Side-chain replacements in a minibinder against RsfS

The target was the bacterial ribosomal silencing factor RsfS. Its site was a patch of hydrophobic and aromatic side chains on strands and helices, bordered by polar loops and several acidic residues. Nothing was tested at the bench, and all structures and outcomes were computed.

Target sequence: MLRDLSIAALDEHKAIDIQSIDVRQQTDITDYLIIASGNSDRQLRALADAVIDKVRGEGVRPLGKEGASGSDWMLVDLGDVVVHLMRPETRDFYQIERLWGELPKVRSQGNEG

Starting binder, 78 residues: MEEEVIRRLRKFFRAKGVDPDREDVRDFIRRVTEALLESEAESPIDMGYEVYEKLGVPPELILLLIHLARFVLRKRRQ

Predicted starting complex, target first:
Amino acid sequence: MLRDLSIAALDEHKAIDIQSIDVRQQTDITDYLIIASGNSDRQLRALADAVIDKVRGEGVRPLGKEGASGSDWMLVDLGDVVVHLMRPETRDFYQIERLWGELPKVRSQGNEG
Amino acid sequence: MEEEVIRRLRKFFRAKGVDPDREDVRDFIRRVTEALLESEAESPIDMGYEVYEKLGVPPELILLLIHLARFVLRKRRQ
Repeated sequence: MLRDLSIAALDEHKAIDIQSIDVRQQTDITDYLIIASGNSDRQLRALADAVIDKVRGEGVRPLGKEGASGSDWMLVDLGDVVVHLMRPETRDFYQIERLWGELPKVRSQGNEG
Repeated sequence: MEEEVIRRLRKFFRAKGVDPDREDVRDFIRRVTEALLESEAESPIDMGYEVYEKLGVPPELILLLIHLARFVLRKRRQ
């Protein structure tokens, strides 16, 4: 329910490249990640608000809404679903879907700083 | 809380086919865990950025850091 509501809100507000990732096999912290992009800081805030408004309309209270100091990343915490909203360049830089979208049997990489 | 952060990091590395008992991985897990628990950041994204920059963590791990930071911050509020 939360996943589908969030996707619907993002789609209605023209979010870019909406992806849903089931992370239950990778972490206990949440069940699903939703990743989407917006072309401006203002659009990222609007997308976050759209998700919040959508789930509140169904009686769900979000656990939090948070933005990065640089305004290029918004996070909406719904508990079992966490929505990440990023500028496309930020999303490309961190390669978000590559690491989290891979299934457990496929080795990614041993990354070092 | 320290043990729970460590357990989640170990689970993540194991799921990606990385041996969490390898010495460099164990050291990395300890350093990330300490940095998260010592941070005074109030947002998961800012805490994640802080740890990412302090330790030189690979960029593709930023979301992991943010989710662990989310966990740490939620536990502090209980």

In the starting model, binder helix 4 lay across the target's Ile29, Trp73, Tyr94 and Trp100. Helix 1 reached the target's Asp28 and Leu99, helix 3 began near its Glu66, and helix 2 stayed out of the interface. Each round's replacements were made in the running best binder, initially this design.

Round 1 put glycine in place of Glu60, phenylalanine in place of Leu63 and tryptophan in place of His67, for a predicted loss. On helix 4, Glu60 had formed a salt bridge with target Arg98, Leu63 had nestled against target Trp73 and Trp100, and His67 had hydrogen-bonded to target His84. The variant could not be placed reliably, so crowding by the larger rings was only a possible cause. The starting design stayed.

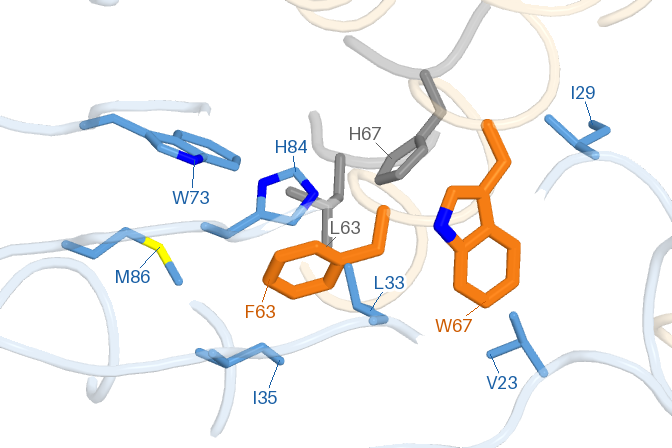
Phenylalanine in place of Leu63 and tryptophan in place of His67, with old side chains gray, new ones orange, and target residues including Trp73 and His84 blue. Dashes in these pictures mark polar contacts in a single prediction; a bond that most other predictions lack is treated as absent in the text.

Round 2 tried valine in place of Phe12, alanine in place of Asp24 and alanine in place of Pro58. Predicted affinity was about the same, and none was kept. On helix 1, valine still reached target Trp100 but gave up target Leu99, which the binder's Leu61 now met, perhaps in compensation. The other two positions had no lasting target contact before or after.

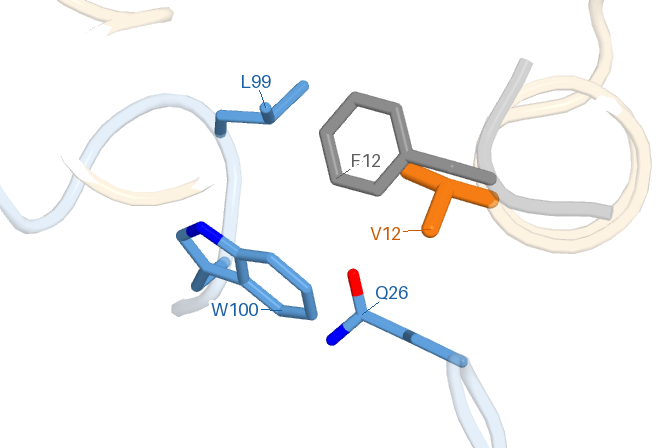
Valine in place of Phe12, beside target Gln26, Leu99 and Trp100.

With lysine in place of Arg8, serine in place of Pro44 and methionine in place of Ile45, the modelled interface improved in round 3. Lys8 stayed against target Ile29 and added a salt bridge to Asp28, although the binder's Lys11 lost its own. At the start of helix 3, Ser44 and Met45 both made backbone hydrogen bonds to target Glu66, and the serine hydroxyl joined in. Proline has no backbone NH to donate, so its removal plausibly helped offset the lost bonds between binder Asp46 and target Ser69. All three were carried forward, their separate effects unknown.

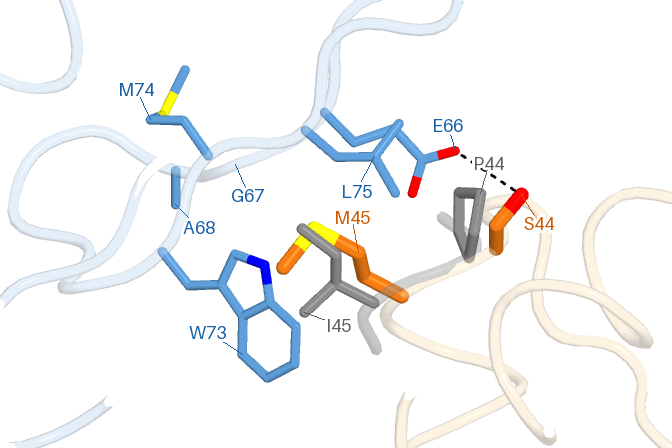
Methionine in place of Ile45 and serine in place of Pro44, near target Glu66, Trp73 and Leu75.

Round 4 placed phenylalanine in place of Tyr49 and gave a predicted gain. In the running best, this helix 3 tyrosine had only grazed target Tyr94, whereas phenylalanine settled against both Tyr94 and Trp73. Shedding the polar hydroxyl probably suited the aromatic surroundings. The binder's Leu63 lost touch with target Trp73, but Phe49 was kept.

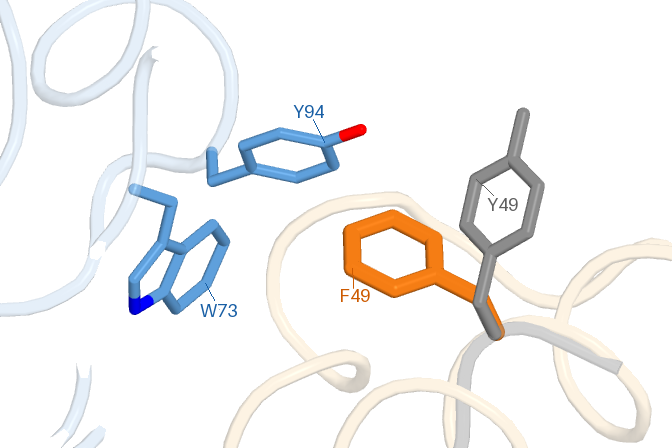
Phenylalanine in place of Tyr49, with target Trp73 and Tyr94.

In round 5, with leucine in place of Phe49 and methionine in place of Phe71, the modelled interface deteriorated. Leu49 merely brushed target Ala68 and Tyr94, and Met71 on helix 4 lacked the old ring's contact with target Ile29. Either loss of packing could have been responsible. Both phenylalanines stayed.

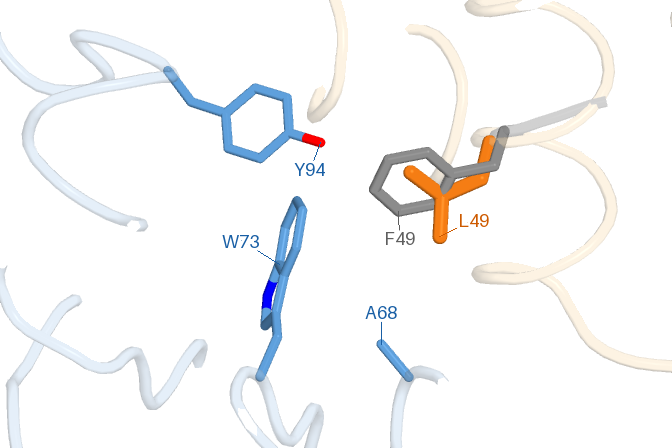
Leucine in place of Phe49, near target Ala68, Trp73 and Tyr94.

Lysine in place of Arg26 left expected affinity essentially unchanged in round 6. Neither side chain engaged the target from this helix 2 position, and the charge was conserved. The running best stood.

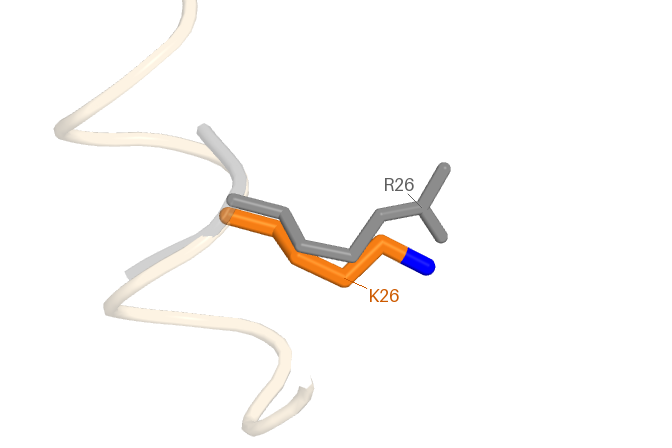
Lysine in place of Arg26, with no target residue near enough to draw.

Round 7 combined arginine in place of Lys16, isoleucine in place of Met45 and glutamine in place of Glu60, with no clear predicted change. Arg16 stayed on target Leu99 but lost the hydrogen bonds to its backbone and to target Gln26, while binder Arg74 gained a salt bridge to target Asp77. Ile45 reproduced the methionine's contacts, suggesting that either hydrophobic side chain could serve. Position 60 was by now marginal with either residue. Nothing was adopted.

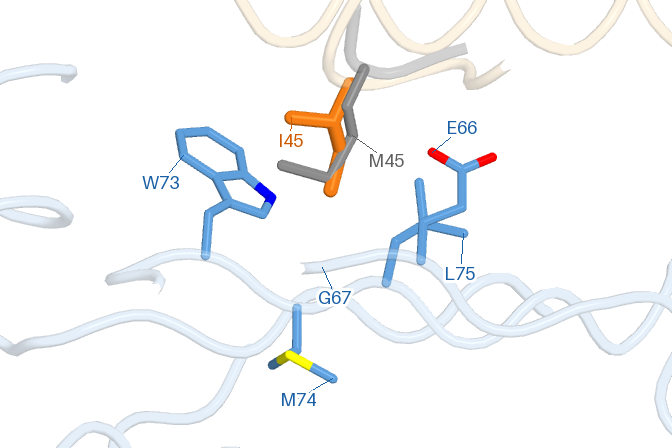
Isoleucine in place of Met45, beside target Glu66, Trp73 and Leu75.

Round 8 introduced aspartate in place of Lys16, histidine in place of Ser43 and methionine in place of His67. The predicted loss was large. In the running best, Lys16 had hydrogen-bonded to target Gln26 and Leu99, Ser43 had skimmed target Glu66, and His67 had come to bond with target Thr27 while resting on Ile29 and Trp100. Removing hydrogen-bond donors may have mattered, but no trustworthy arrangement of the complex emerged to show it. The set was dropped.

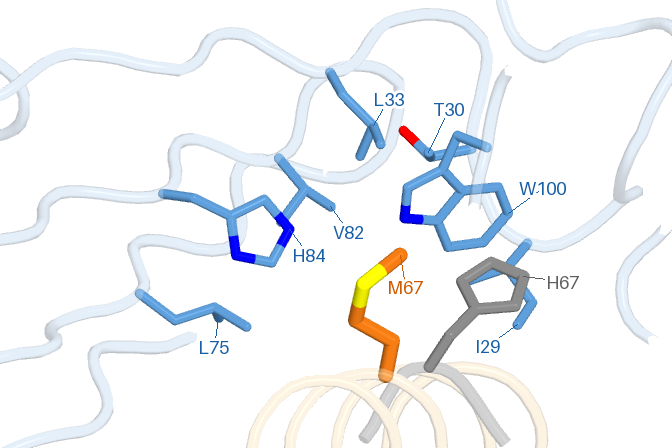
Methionine in place of His67, among target Ile29, Leu33, His84 and Trp100.

Threonine in place of Ser43, lysine in place of Glu60 and alanine in place of Ile62 brought a predicted gain in round 9. From the loop before helix 3, Thr43 made fuller contact with target Glu66, while Lys60 remained peripheral. Ala62 still met target Trp73 and Tyr94, and binder Leu63 regained target Trp73, so the smaller side chain may have let helix 4 seat more snugly. The three entered the running best together, with none singled out.

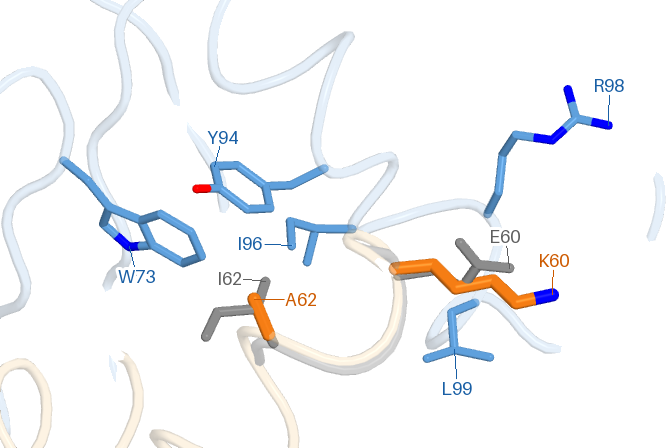
Alanine in place of Ile62 and lysine in place of Glu60, near target Trp73, Tyr94 and Arg98.

Round 10, glycine in place of Met45, was expected to reduce affinity sharply. The backbone hydrogen bond to target Glu66 survived, but the side-chain packing on Glu66, Trp73 and Leu75 vanished. Binder Thr43 also left target Glu66, and binder His67 switched from target Thr27 to His84. The likely cost was an uncovered hydrophobic patch, perhaps compounded by glycine loosening the helix. Met45 was retained.

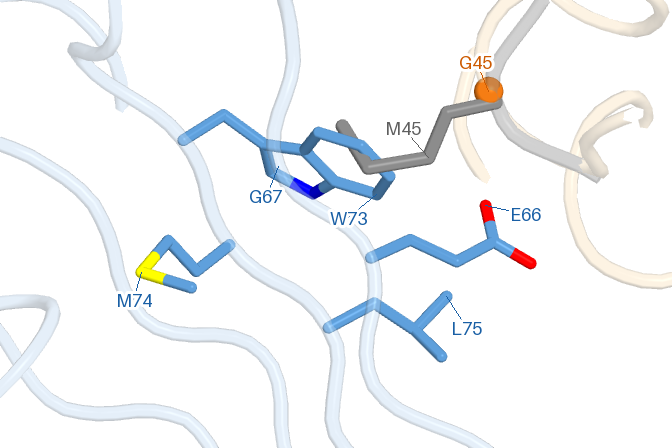
Glycine in place of Met45, opposite target Glu66, Trp73 and Leu75.

Round 11 used arginine in place of Lys16, valine in place of His67 and lysine in place of Arg74, and the modelled interface deteriorated. Arg16 preserved the lysine's contacts this time, and Lys74 gained a salt bridge to target Asp77. Val67 still touched target Ile29 and Trp100 but lost Thr30 and the hydrogen bond to Thr27, making it the likeliest cause. None was kept.

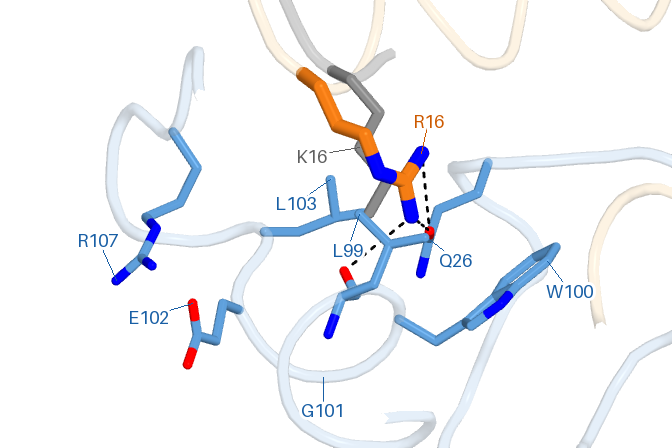
Arginine in place of Lys16, with target Gln26, Leu99 and Glu102.

In round 12, asparagine in place of Ser44 and valine in place of Arg70 made little predicted difference. Asn44 maintained the hydrogen bonds to target Glu66. Val70 touched target Ile29 but surrendered the salt bridge to Asp77 and the bonds to the Ile29 and Gly79 backbones. The binder's Arg74, a turn along helix 4, took over those interactions, which probably cushioned the change. The running best was left alone.

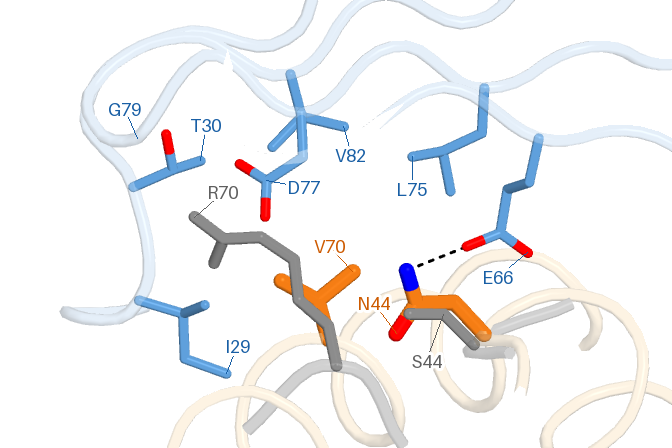
Valine in place of Arg70 and asparagine in place of Ser44, with target Ile29, Glu66, Asp77 and Gly79.

Phenylalanine in place of Pro59 and leucine in place of Ala62 produced a large predicted loss in round 13. Both helix 4 positions kept their target partners, Phe93 and Tyr94 for the first and Trp73 and Tyr94 for the second, although binder Tyr52 came off target Tyr94. The contacts did not explain so large an effect; extra bulk in a close fit was one possibility. The pair was discarded.

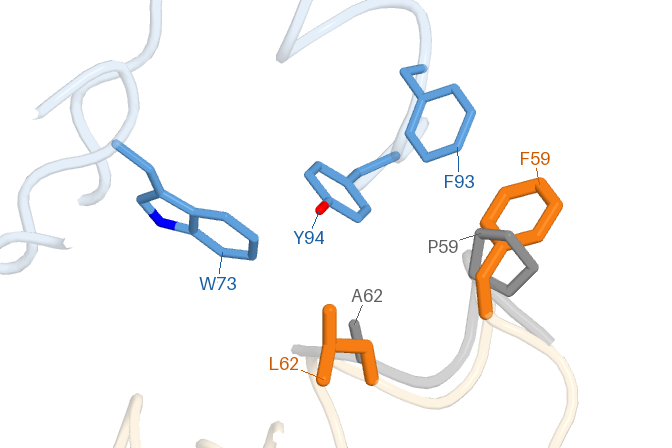
Phenylalanine in place of Pro59 and leucine in place of Ala62, against target Trp73, Phe93 and Tyr94.

Round 14 paired lysine in place of Arg26 with methionine in place of Leu68, and was expected to enhance affinity. The helix 4 leucine had hardly reached target Ile29, whereas the longer, flexible methionine lay against it. Binder Lys16 also added packing on target Gln26. Because Lys26 made no contact and had been neutral alone in round 6, Met68 was the probable source of the gain. Both were carried forward.

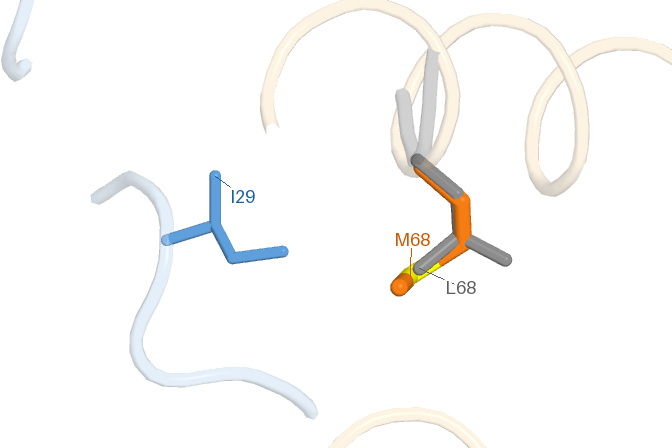
Methionine in place of Leu68, beside target Ile29.

With tyrosine in place of Lys11, the modelled interface held level in round 15. The ring kept this helix 1 position's contacts with target Gln26 and Thr27 and extended to Gln25. Covering more of that polar loop apparently offered little, and Lys11 stayed.

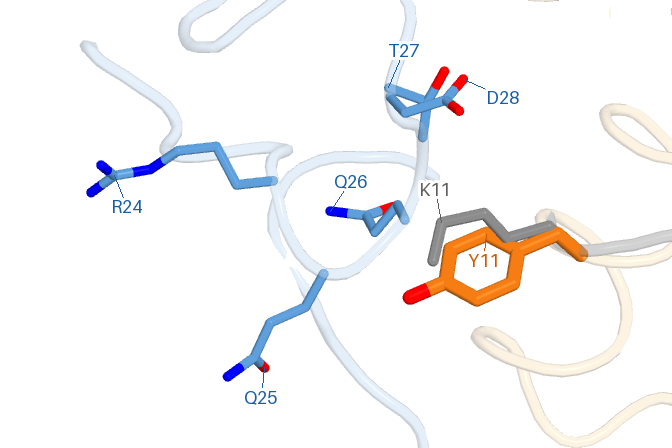
Tyrosine in place of Lys11, along target Gln25, Gln26 and Thr27.

Round 16 tested glutamate in place of Lys16, isoleucine in place of Lys60 and lysine in place of Leu63. The modelled interface deteriorated markedly. Glu16 lost the hydrogen bonds to target Gln26 and the Leu99 backbone. Lys63 left target Trp73 and His84 and carried a charge in among Leu33, Ile96 and Trp100, where losing its surrounding water was probably costly. Ile60 gained contact with target Gln95 and Arg98, but any benefit was outweighed, and all three were rejected.

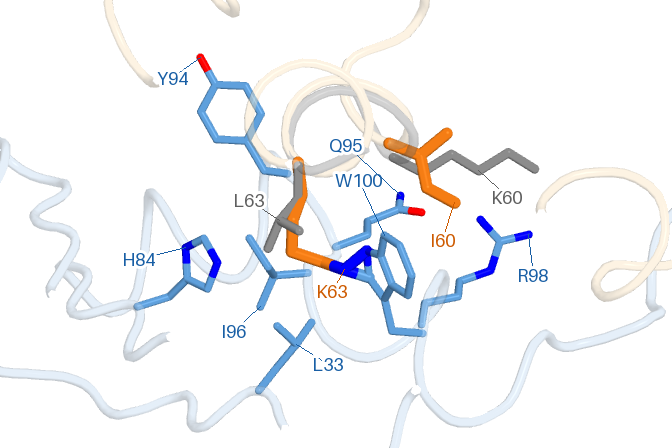
Lysine in place of Leu63 and isoleucine in place of Lys60, near target Leu33, Ile96, Arg98 and Trp100.

Glutamate in place of Lys11 and glutamate in place of Lys16 gave a large predicted loss in round 17. Glu11 sat close to the like-charged target Asp28. Glu16 managed a hydrogen bond to target Gln26 but not to the Leu99 backbone. Repulsion and the missing donor could both have contributed, and the lysines were retained.

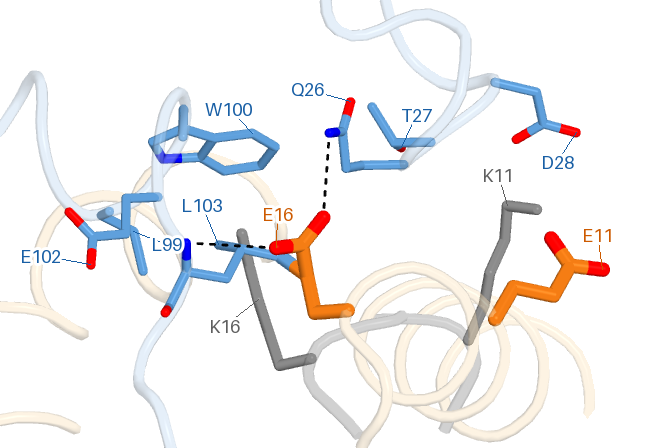
Glutamates in place of Lys16 and Lys11, with target Gln26, Asp28, Leu99 and Glu102.

Round 18, with histidine in place of Lys16 and methionine in place of Phe49, left predicted affinity about where it was. His16 bonded to target Gln26 and touched Leu99 and Leu103, without the backbone bond. Met49 kept target Tyr94 but not Trp73. Neither lost contact therefore seemed indispensable, unless the replacements offset each other. The running best did not change.

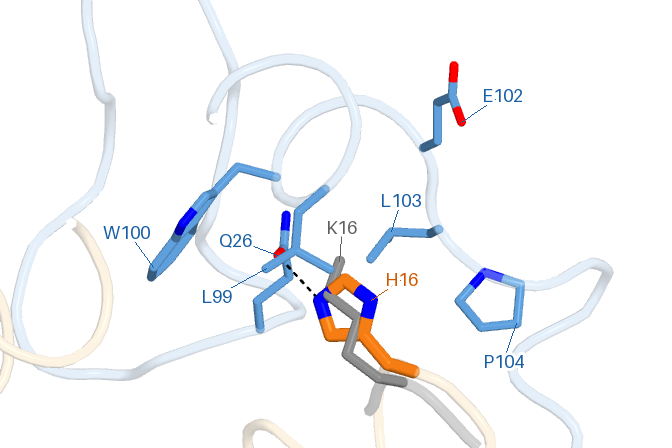
Histidine in place of Lys16, near target Gln26, Leu99 and Leu103.

In round 19, glycine in place of Lys8, tyrosine in place of Phe12 and histidine in place of Ile66 were expected to reduce affinity greatly. Gly8 lost the salt bridge to target Asp28 and the contact with Ile29, though binder Lys11 picked up the bridge. Tyr12 withdrew from target Trp100 and only skirted Leu99, while His66 stayed on target Trp73. Less packing and more polarity on hydrophobic surfaces probably combined, and the set was not kept.

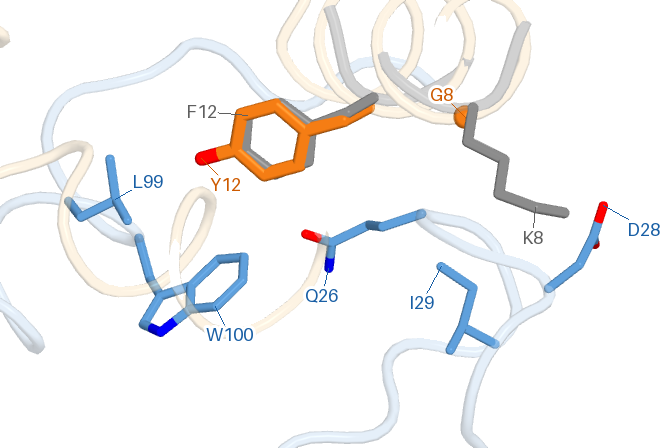
Tyrosine in place of Phe12 and glycine in place of Lys8, with target Asp28, Ile29, Leu99 and Trp100.

The overall best was the design from round 14, a large predicted gain over the start, with a confidently modelled interface. It carried Lys8, Lys26, Thr43, Ser44, Met45, Phe49, Lys60, Ala62 and Met68.

Final binder sequence: MEEEVIRKLRKFFRAKGVDPDREDVKDFIRRVTEALLESEAETSMDMGFEVYEKLGVPPKLALLLIHMARFVLRKRRQ

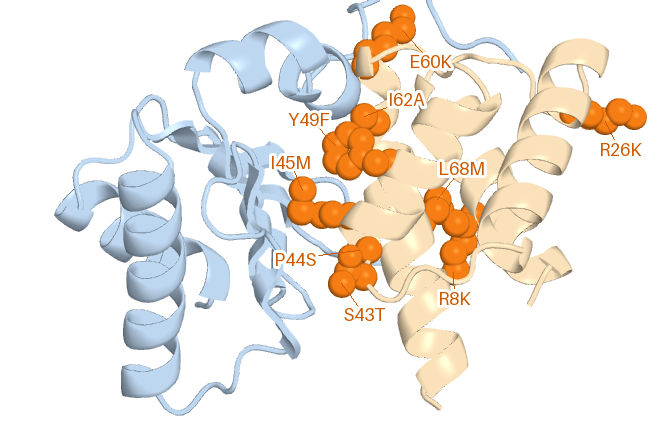
The whole final complex, with the target pale blue, the binder pale orange and side chains that differ from the start as orange spheres.

The predictions favored hydrophobic cover for the target's Ile29, Trp73, Leu75, Tyr94 and Trp100. On the binder, the clearest evidence was for a substantial nonpolar side chain at 45, methionine or probably isoleucine, and for phenylalanine over tyrosine at 49. Combined replacements also supported Phe12, Leu63, Met68 and possibly Phe71, with compact residues at 59 and 62.

Around that core, they favored hydrogen-bond donors and positive charge: serine or asparagine at 44 for target Glu66, Lys8 for target Asp28, His67 for target Thr27, an arginine at 70 or 74 for target Asp77, and lysine, arginine or histidine at 16. Glycine at 45 was the clearest thing to avoid. Acidic residues at 11 and 16, charge at 63, added bulk at 59 and 62, and glycine at 8 with more polar residues at 12 and 66 were also disfavored, although each was seen only alongside other replacements.